Student: The target is a bacterial protein with a rubrerythrin diiron-binding domain, and the binder is a 72-residue minibinder.

Target: MEKTEKKLLQGLKTAMQAELAGHYFYKNAAEATSDPQGKETFRRMAQEEMGHFKYLQHQYKNLVEKGAYDLERALATNSYRHAAHPIFTREIRKRIKDSHFEISALTIGLKLELDAMRFYRARAEEAEEPEVKAFYQELAEWEEDHYRAFEKELESLKEEYFEANNFVPM

Starting binder: SIPMSALMALFFFFKSNGNVNELLDAEELGISKEDLEEAIEDFRKRLEKSKGSSEEDQEKAFDKFFDKLIMA

Predicted structure:
Amino acid sequence: MEKTEKKLLQGLKTAMQAELAGHYFYKNAAEATSDPQGKETFRRMAQEEMGHFKYLQHQYKNLVEKGAYDLERALATNSYRHAAHPIFTREIRKRIKDSHFEISALTIGLKLELDAMRFYRARAEEAEEPEVKAFYQELAEWEEDHYRAFEKELESLKEEYFEANNFVPM
Amino acid sequence: SIPMSALMALFFFFKSNGNVNELLDAEELGISKEDLEEAIEDFRKRLEKSKGSSEEDQEKAFDKFFDKLIMA
């Protein structure tokens, strides 16, 4: 019982750390990019990650203080779907050679979201209570959406970026 | 992947630039500015005591900081 509770608390704490790291990464990415659609996208992702952090914090506090999850509080579902939209405006292609930050942000974001998605899938698999399994599954779906958005955009821009910055006989 | 290591790297990066207080927003986190400042100062003091210490000691300091942050 006590060892199991410590494992559950550690899982929630690890999740909160990942969400907070993601929040500040996207917040800073929004400030750093000059692409107006990228700013909007990263700000939205930062807001989503903070919402996830606060949900997990609530469950952590409830488990610490009451010895149980709050099963009456559900995590919000993802209605926007970042994977259905470009992250940057098409205009970024006109300056792709110098878009070092944007390519780095996609690459780093892809890694962060892949790790988060896998972490949440594992927590969902381990969870015994249906409501806990459900919120970890929902978190995994949120992170998969972010991952697919980064994957799609990076694959679309990567070849143009490297061509522009590698040897080009012109 | 190690989420704590990623968050630690971010905090150490912003700490080395003198901007940890600017990184964290008390209103956004839902805690008082006084509680946030106390947590950051405690973390800074723990890091100073662990200067030249192992990575494990630094992880412990961050873990205590994070506990204080999320329970505030």
């Amino acid at each position: 019982m006590e060892k199991t509770e410590k494992k559950l608390l550690q899982g929630l704490k690890t999740a909160m750390q990942a969400e907070l790291a993601g929040h500040y990464f996207y917040k800073n990415a929004a400030e750093a990019t000059s692409d107006p659609q990228g700013k909007e996208t990263f700000r939205r992702m930062a807001q989503e990650e903070m919402g996830h952090f606060k949900y997990l914090q609530h469950q952590y506090k409830n488990l610490v203080e009451k010895g149980a999850y709050d099963l009456e509080r559900a995590l919000a579902t993802n209605s926007y779907r970042h994977a259905a939209h470009p992250i940057f405006t098409r205009e970024i292609r006109k300056r792709i050679k110098d878009s070092h930050f944007e390519i780095s942000a996609l690459t780093i974001g892809l890694k962060l979201e892949l790790d988060a998605m896998r972490f949440y899938r594992a927590r969902a698999e381990e969870a015994e209570e249906p409501e806990v399994k459900a919120f970890y599954q929902e978190l995994a779906e949120w992170e998969e959406d972010h991952y697919r958005a980064f994957e799609k955009e990076l694959e679309s821009l990567k070849e143009e970026y490297f061509e522009a910055n590698n040897f080009v006989p012109m | 992947s190690i989420p704590m290591s990623a968050l630690m790297a971010l905090f150490f990066f912003f700490k080395s630039n003198g901007n940890v207080n600017e990184l964290l927003d008390a209103e956004e986190l839902g805690i008082s500015k006084e509680d946030l400042e106390e947590a950051i100062e405690d973390f800074r003091k723990r890091l100073e005591k662990s200067k030249g210490s192992s990575e494990e000691d630094q992880e412990k300091a961050f873990d205590k900081f994070f506990d204080k942050l999320i329970m505030a």

Where do they meet?

Tutor: On a helical face of the target. The binder's first helix lies near target Gln17 and Ala21, a loop reaches target Tyr24 and Lys27, and its third helix covers target Lys13, Met16 and Tyr60. All structures and binding outcomes here are computed, not measured. Replacements are always in the binder, and each mutant is compared with the reference, the best design so far.

Student: Is complex formation predicted to be favoured by A9L, V20M, E28D and A72L together?

Tutor: Favoured, so this becomes the reference. In the first helix, Leu9 reaches target Leu20 and Ala21, where alanine made no steady contact. Loop residue Asp28 keeps the salt bridge to target Lys27 but loses the hydrogen bond to His23. Binder Met20 makes no lasting contact, and Leu72 only grazes target Lys61. The added hydrophobic contact may help, but the pose also shifts, so no single replacement earns the credit.

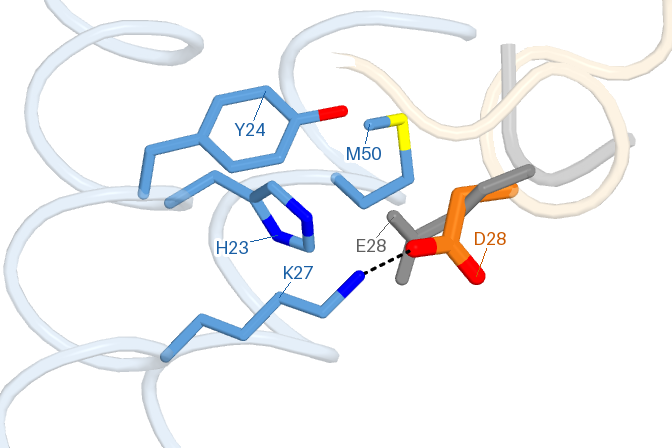
E28D near target His23, Tyr24, Lys27 and Met50, with the old side chain gray, the new one orange and target residues blue. These views use one predicted model apiece and draw its polar contacts as dashes; the description keeps to bonds found in a majority of the models.

Student: Is L9P, L23F, D28R and F66P a favourable combination in the predictions?

Tutor: Very unfavourable, with no reliable pose. Proline lands within both the first and third helices, removing Leu9 and Phe66, whose ring lay against target Lys13, Met16, Gln17 and Phe53. Arg28 also puts a positive charge where aspartate paired with target Lys27. Any of these could be responsible.

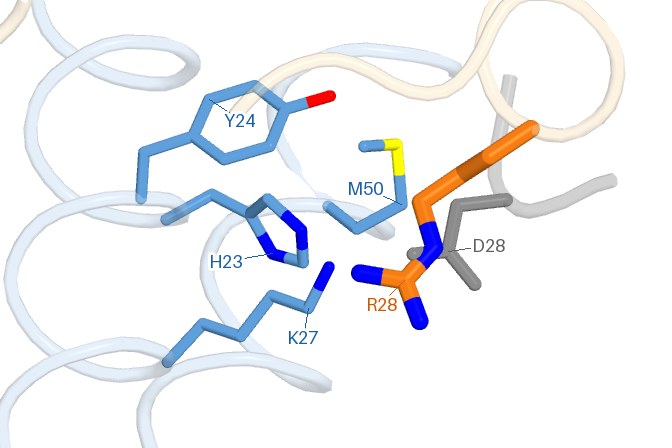
D28R beside target His23, Tyr24, Lys27 and Met50.

Student: With A6R, L9A, L24E and F66L, is the binder expected to hold on as well?

Tutor: No, far less well. Ala9 gives up target Leu20 and Ala21, Glu24 leaves target Leu20, and Arg6 finds no steady partner. Leu66 keeps target Lys13 and Gln17 but loses Met16 and Phe53. Thinner hydrophobic coverage is a likely cause, despite new loop contacts with target Tyr24.

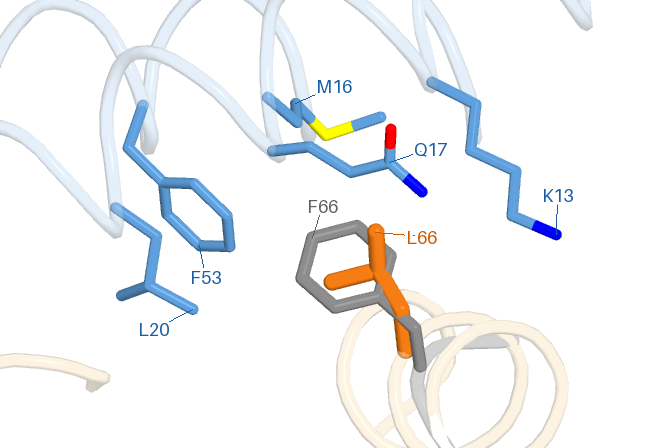
F66L among target Lys13, Met16, Gln17, Leu20 and Phe53.

Student: Do F12W, L23I, F66N and L69A leave the target more firmly bound in the model?

Tutor: No, much less firmly, and the binder cannot be placed with confidence. Binder positions 12, 23 and 69 had little or no target contact. That makes the small, polar Asn66 the main suspect, though the others could disturb the binder's fold.

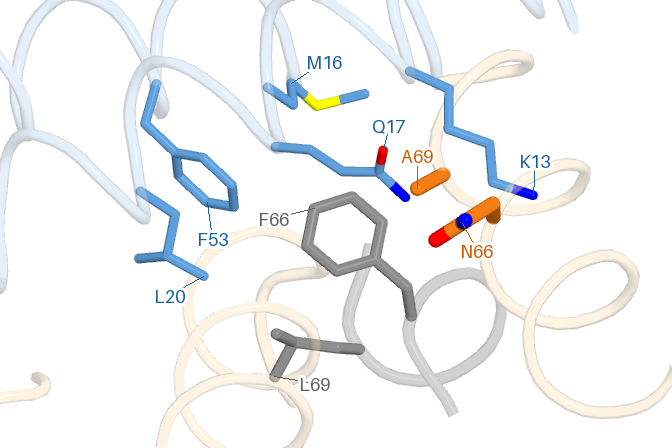
F66N and L69A, overlaid on the reference pose, near target Met16, Leu20 and Phe53.

Student: Is predicted binding lower or higher after D25F, D67Y, L69S and I70Y?

Tutor: Much lower, without a dependable pose. In the third helix, Tyr67 cannot keep aspartate's salt bridge to target Lys13, and Tyr70 may be too bulky where isoleucine nestled against target Met16 and Tyr60. Their effects cannot be separated from the other replacements.

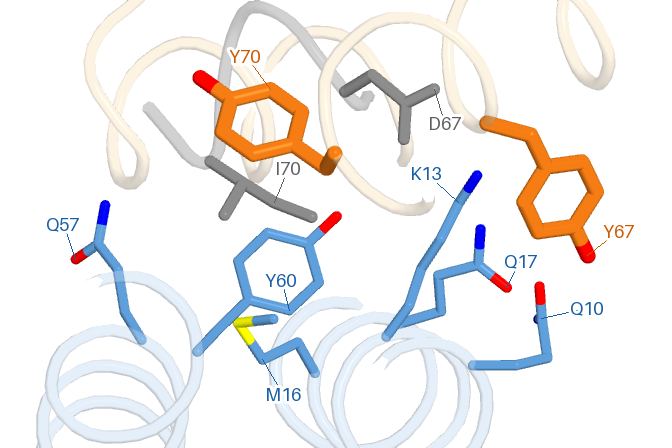
I70Y and D67Y, overlaid on the reference pose, near target Lys13, Met16, Gln57 and Tyr60.

Student: Should L23V alone count as a predicted gain of binding?

Tutor: No, it is neutral and is not kept. Either side chain only brushes target Tyr24 from the loop, so shortening it seems to cost little.

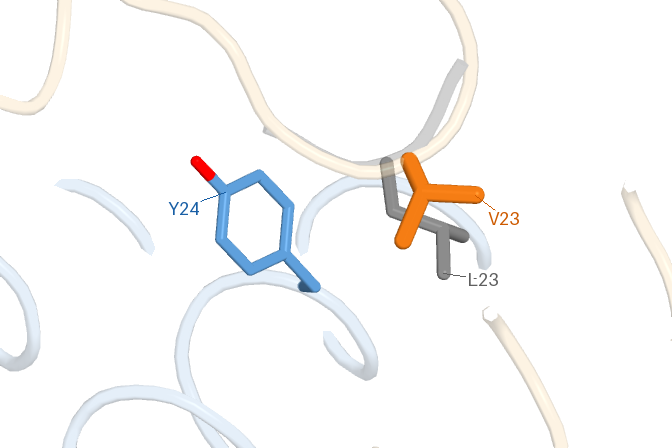
L23V beside target Tyr24.

Student: Do the predictions favour the complex with A6Y, L24Y, D25L and F66M?

Tutor: They disfavour it. Tyr6 reaches target Leu112, binder Tyr24 moves from target Leu20 to Lys27, and Leu25 meets target Tyr24. Met66 exchanges target Phe53 for Leu20 while keeping Lys13, Met16 and Gln17. A flexible chain may fill that space less well than a ring, but the contacts do not clearly explain the loss.

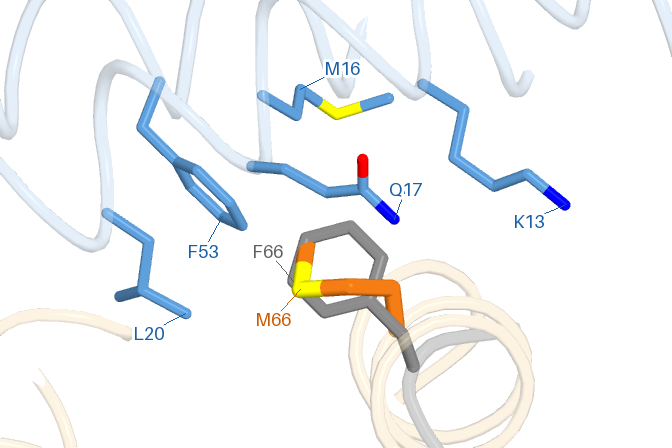
F66M among target Lys13, Met16, Gln17, Leu20 and Phe53.

Student: State whether F11E is predicted to be favourable or unfavourable.

Tutor: Neither, so the reference stays. Binder Leu24 slips off target Leu20, but position 11 in the first helix has no steady target contact either way, which probably explains why it accepts a charge.

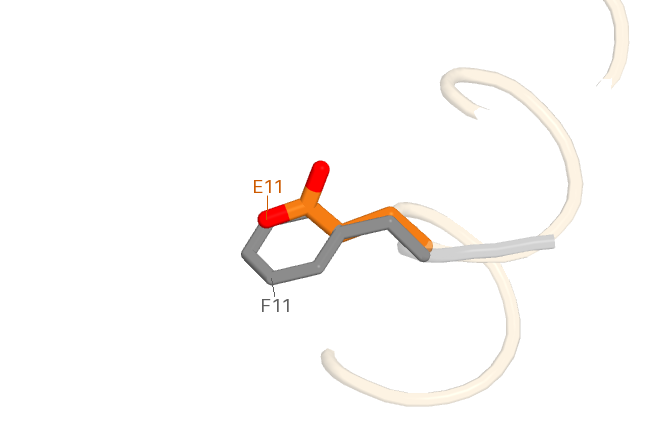
F11E, with no target residue close enough to show.

Student: Is the mutant with A6V, F11E, F12M and L23V expected to hold on as well?

Tutor: Yes, even better, and it becomes the reference. Val6 settles against target Gln17, which alanine only skimmed, and Met12 reaches target Tyr24, which phenylalanine did not. Binder Met4 also gains target Leu112, and Phe66 gains Leu20. Since F11E and L23V are each neutral alone, the other two are the likelier contributors, perhaps by fitting the first helix more closely.

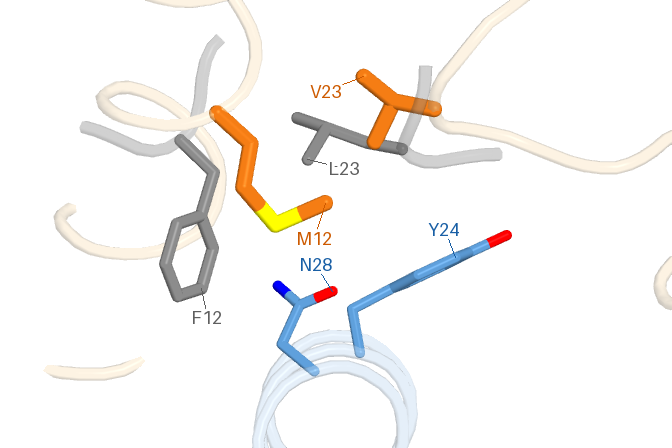
F12M and L23V near target Tyr24 and Asn28.

Student: Is the target modelled as more firmly bound with L24Y, F62Y, F66L and D67Y?

Tutor: No, far less firmly. Binder Tyr24 adds target Leu20, and Tyr62 leans on target Gln17. However, Leu66 loses target Met16 and Leu20, while Tyr67 trades the salt bridge with target Lys13 for contact with Tyr60. The added rings apparently cannot make up for these losses.

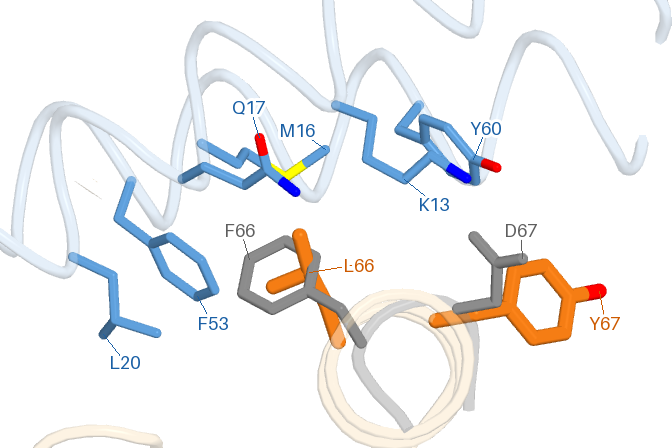
F66L and D67Y near target Lys13, Met16, Leu20 and Tyr60.

Student: Is computed binding lower or higher after L29E, G30Y, D67T and I70W?

Tutor: Far lower, and no trustworthy pose emerges. Glu29 brings charge to where the loop's leucine touched hydrophobic target Met50 and Phe53. Thr67 removes a charged partner of target Lys13, and Tyr30 and Trp70 add considerable bulk. Each is a plausible cause.

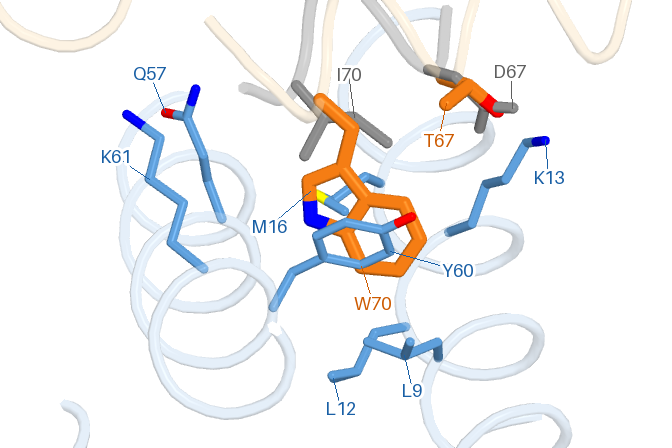
I70W and D67T, overlaid on the reference pose, near target Lys13, Met16, Gln57 and Tyr60.

Student: Does G30A qualify as a gain-of-binding mutant in the predictions?

Tutor: No, it is neutral and is left out. This loop position just grazes target Lys54 before and after, and seems to have room for a methyl group.

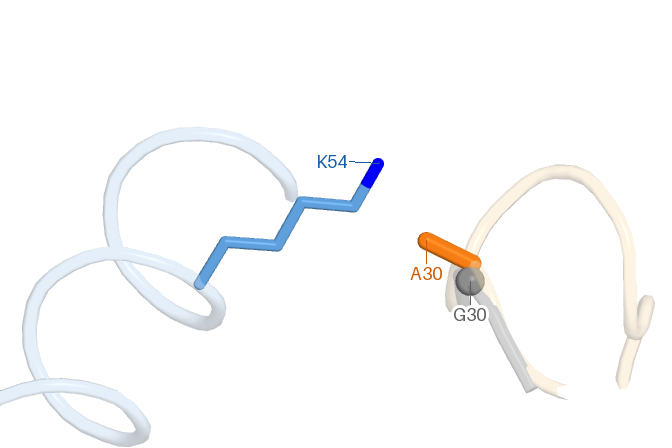
G30A beside target Lys54.

Student: Is complex formation computed to be favoured or disfavoured by L24A?

Tutor: Disfavoured. In the reference, binder Leu24 rests against the ring of target Tyr24, whereas alanine makes no steady contact. As the only replacement, it suggests that this hydrophobic contact is useful.

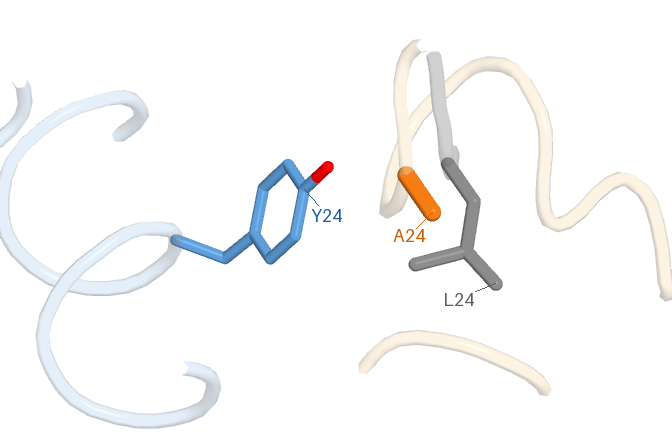
L24A beside target Tyr24.

Student: Are M12E, F62K, I70V and L72M together favourable for predicted binding?

Tutor: Strongly unfavourable. Glu12 loses target Tyr24, Lys62 loses a faint touch on target Gln17, and Met72 changes little. The shorter Val70 keeps target Met16 and Tyr60 but no longer reaches Lys13. The first helix also rearranges, with Met4 leaving target Leu112 and Met8 leaving Phe25. The damage may be spread across both helices.

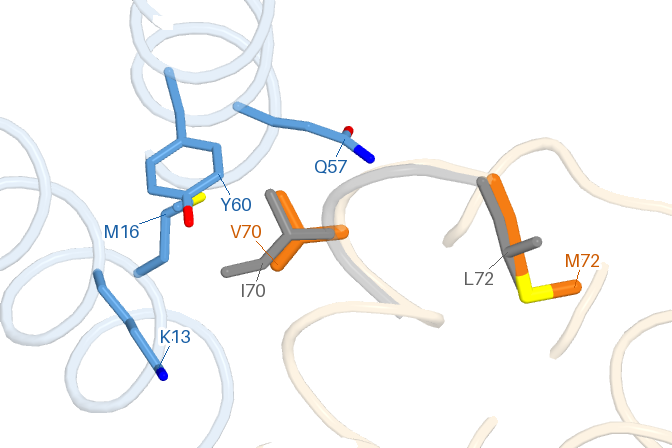
I70V and L72M, with target Lys13, Met16, Gln57 and Tyr60.

Student: Is the F66A mutant expected to hold on as well as the reference?

Tutor: No, far less well, and it has no convincing pose. Phe66 spanned target Lys13, Met16, Gln17 and Leu20, a surface that a methyl group cannot cover. This replacement stands alone, so it supports Phe66 as an anchor and fits the losses in the other mutants lacking it.

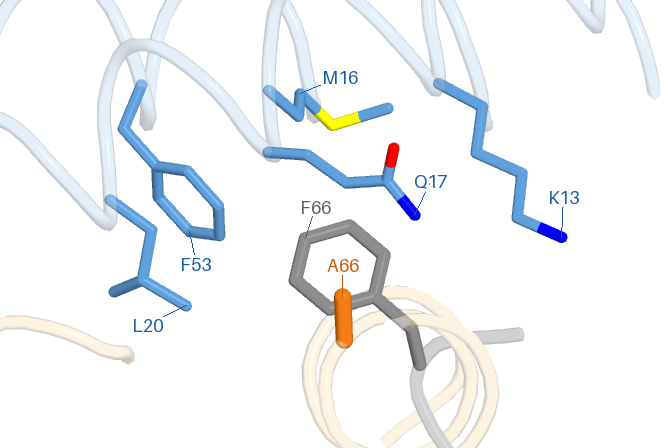
F66A among target Lys13, Met16, Gln17, Leu20 and Phe53.

Student: Does S5P leave the target more firmly bound, according to the model?

Tutor: Yes, more firmly, and it becomes the reference. Serine and proline both touch target Ala18, so the contacts do not explain the gain. Proline is often tolerated near the start of a helix, and here it may stiffen the backbone while offering a less polar surface.

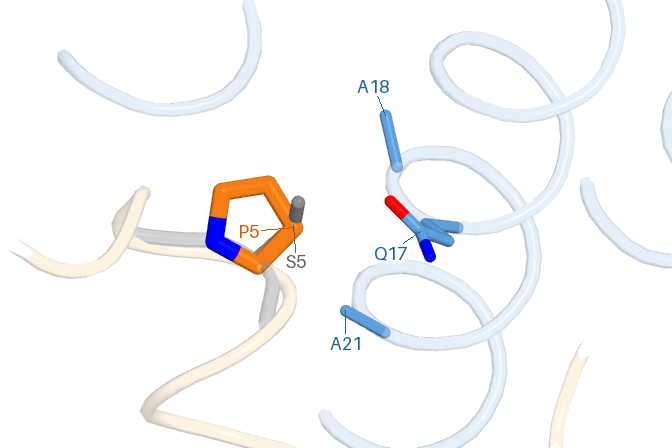
S5P near target Gln17, Ala18 and Ala21.

Student: Is predicted binding lower or higher after P5L, M12I, E27Q and D28E?

Tutor: Much lower. Leu5 adds target Leu112, and Glu28 adds target His23 and Met50, yet Ile12 only skims target Tyr24 and Gln27 drifts from target Lys54. Binder Met4 loses target Leu112, and Met71 loses Val64. With gains and losses mixed, the contacts leave so large a drop unexplained, though giving up Pro5 and Met12 may contribute.

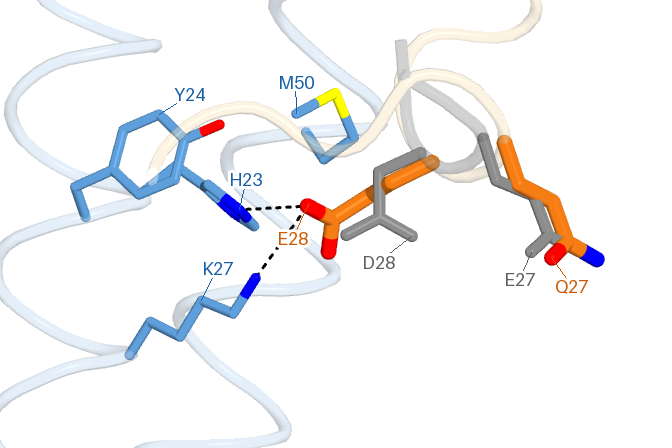
D28E and E27Q near target His23, Tyr24, Lys27 and Met50.

Student: Which design is best overall?

Tutor: The S5P mutant, which also carries A6V, A9L, F11E, F12M, V20M, L23V, E28D and A72L. It is predicted to bind far better than the starting binder, with a confidently modelled interface.

Final binder: SIPMPVLMLLEMFFKSNGNMNEVLDAEDLGISKEDLEEAIEDFRKRLEKSKGSSEEDQEKAFDKFFDKLIML

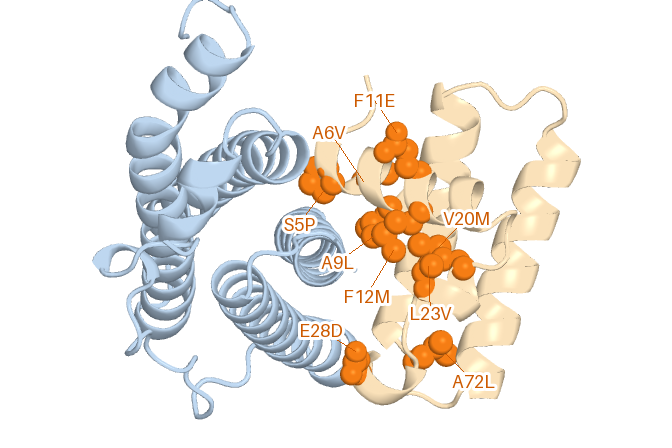
The final complex, with the target pale blue, the binder pale orange and side chains that differ from the start as orange spheres.

Student: What does this target want from a binder?

Tutor: The predictions favour broad hydrophobic coverage with well-placed acids. In the third helix, they favour aromatic Phe66 over target Met16 and Leu20, medium-sized Ile70 and Met71 against target Tyr60, and acidic Asp63 and Asp67 beside target Lys13. In the first helix, they favour Pro5 at target Ala18, Leu9 at target Leu20 and Ala21, and Met4 and Met8 at target Leu112. Binder Met12 and Leu24 cover target Tyr24, while the loop supplies Leu29 for target Met50 and Phe53, and Asp28 for target Lys27.

The evidence is clearest for Phe66, Leu24 and Pro5, each changed alone; the rest comes from grouped replacements or modelled contacts. Binder positions 11, 23 and 30 tolerate the single replacements tried. The predictions argue against shrinking Phe66 or Leu24 and, less certainly, against proline in mid-helix, large rings at position 70, charge on the hydrophobic contacts, and removing the acids that face the target's lysines.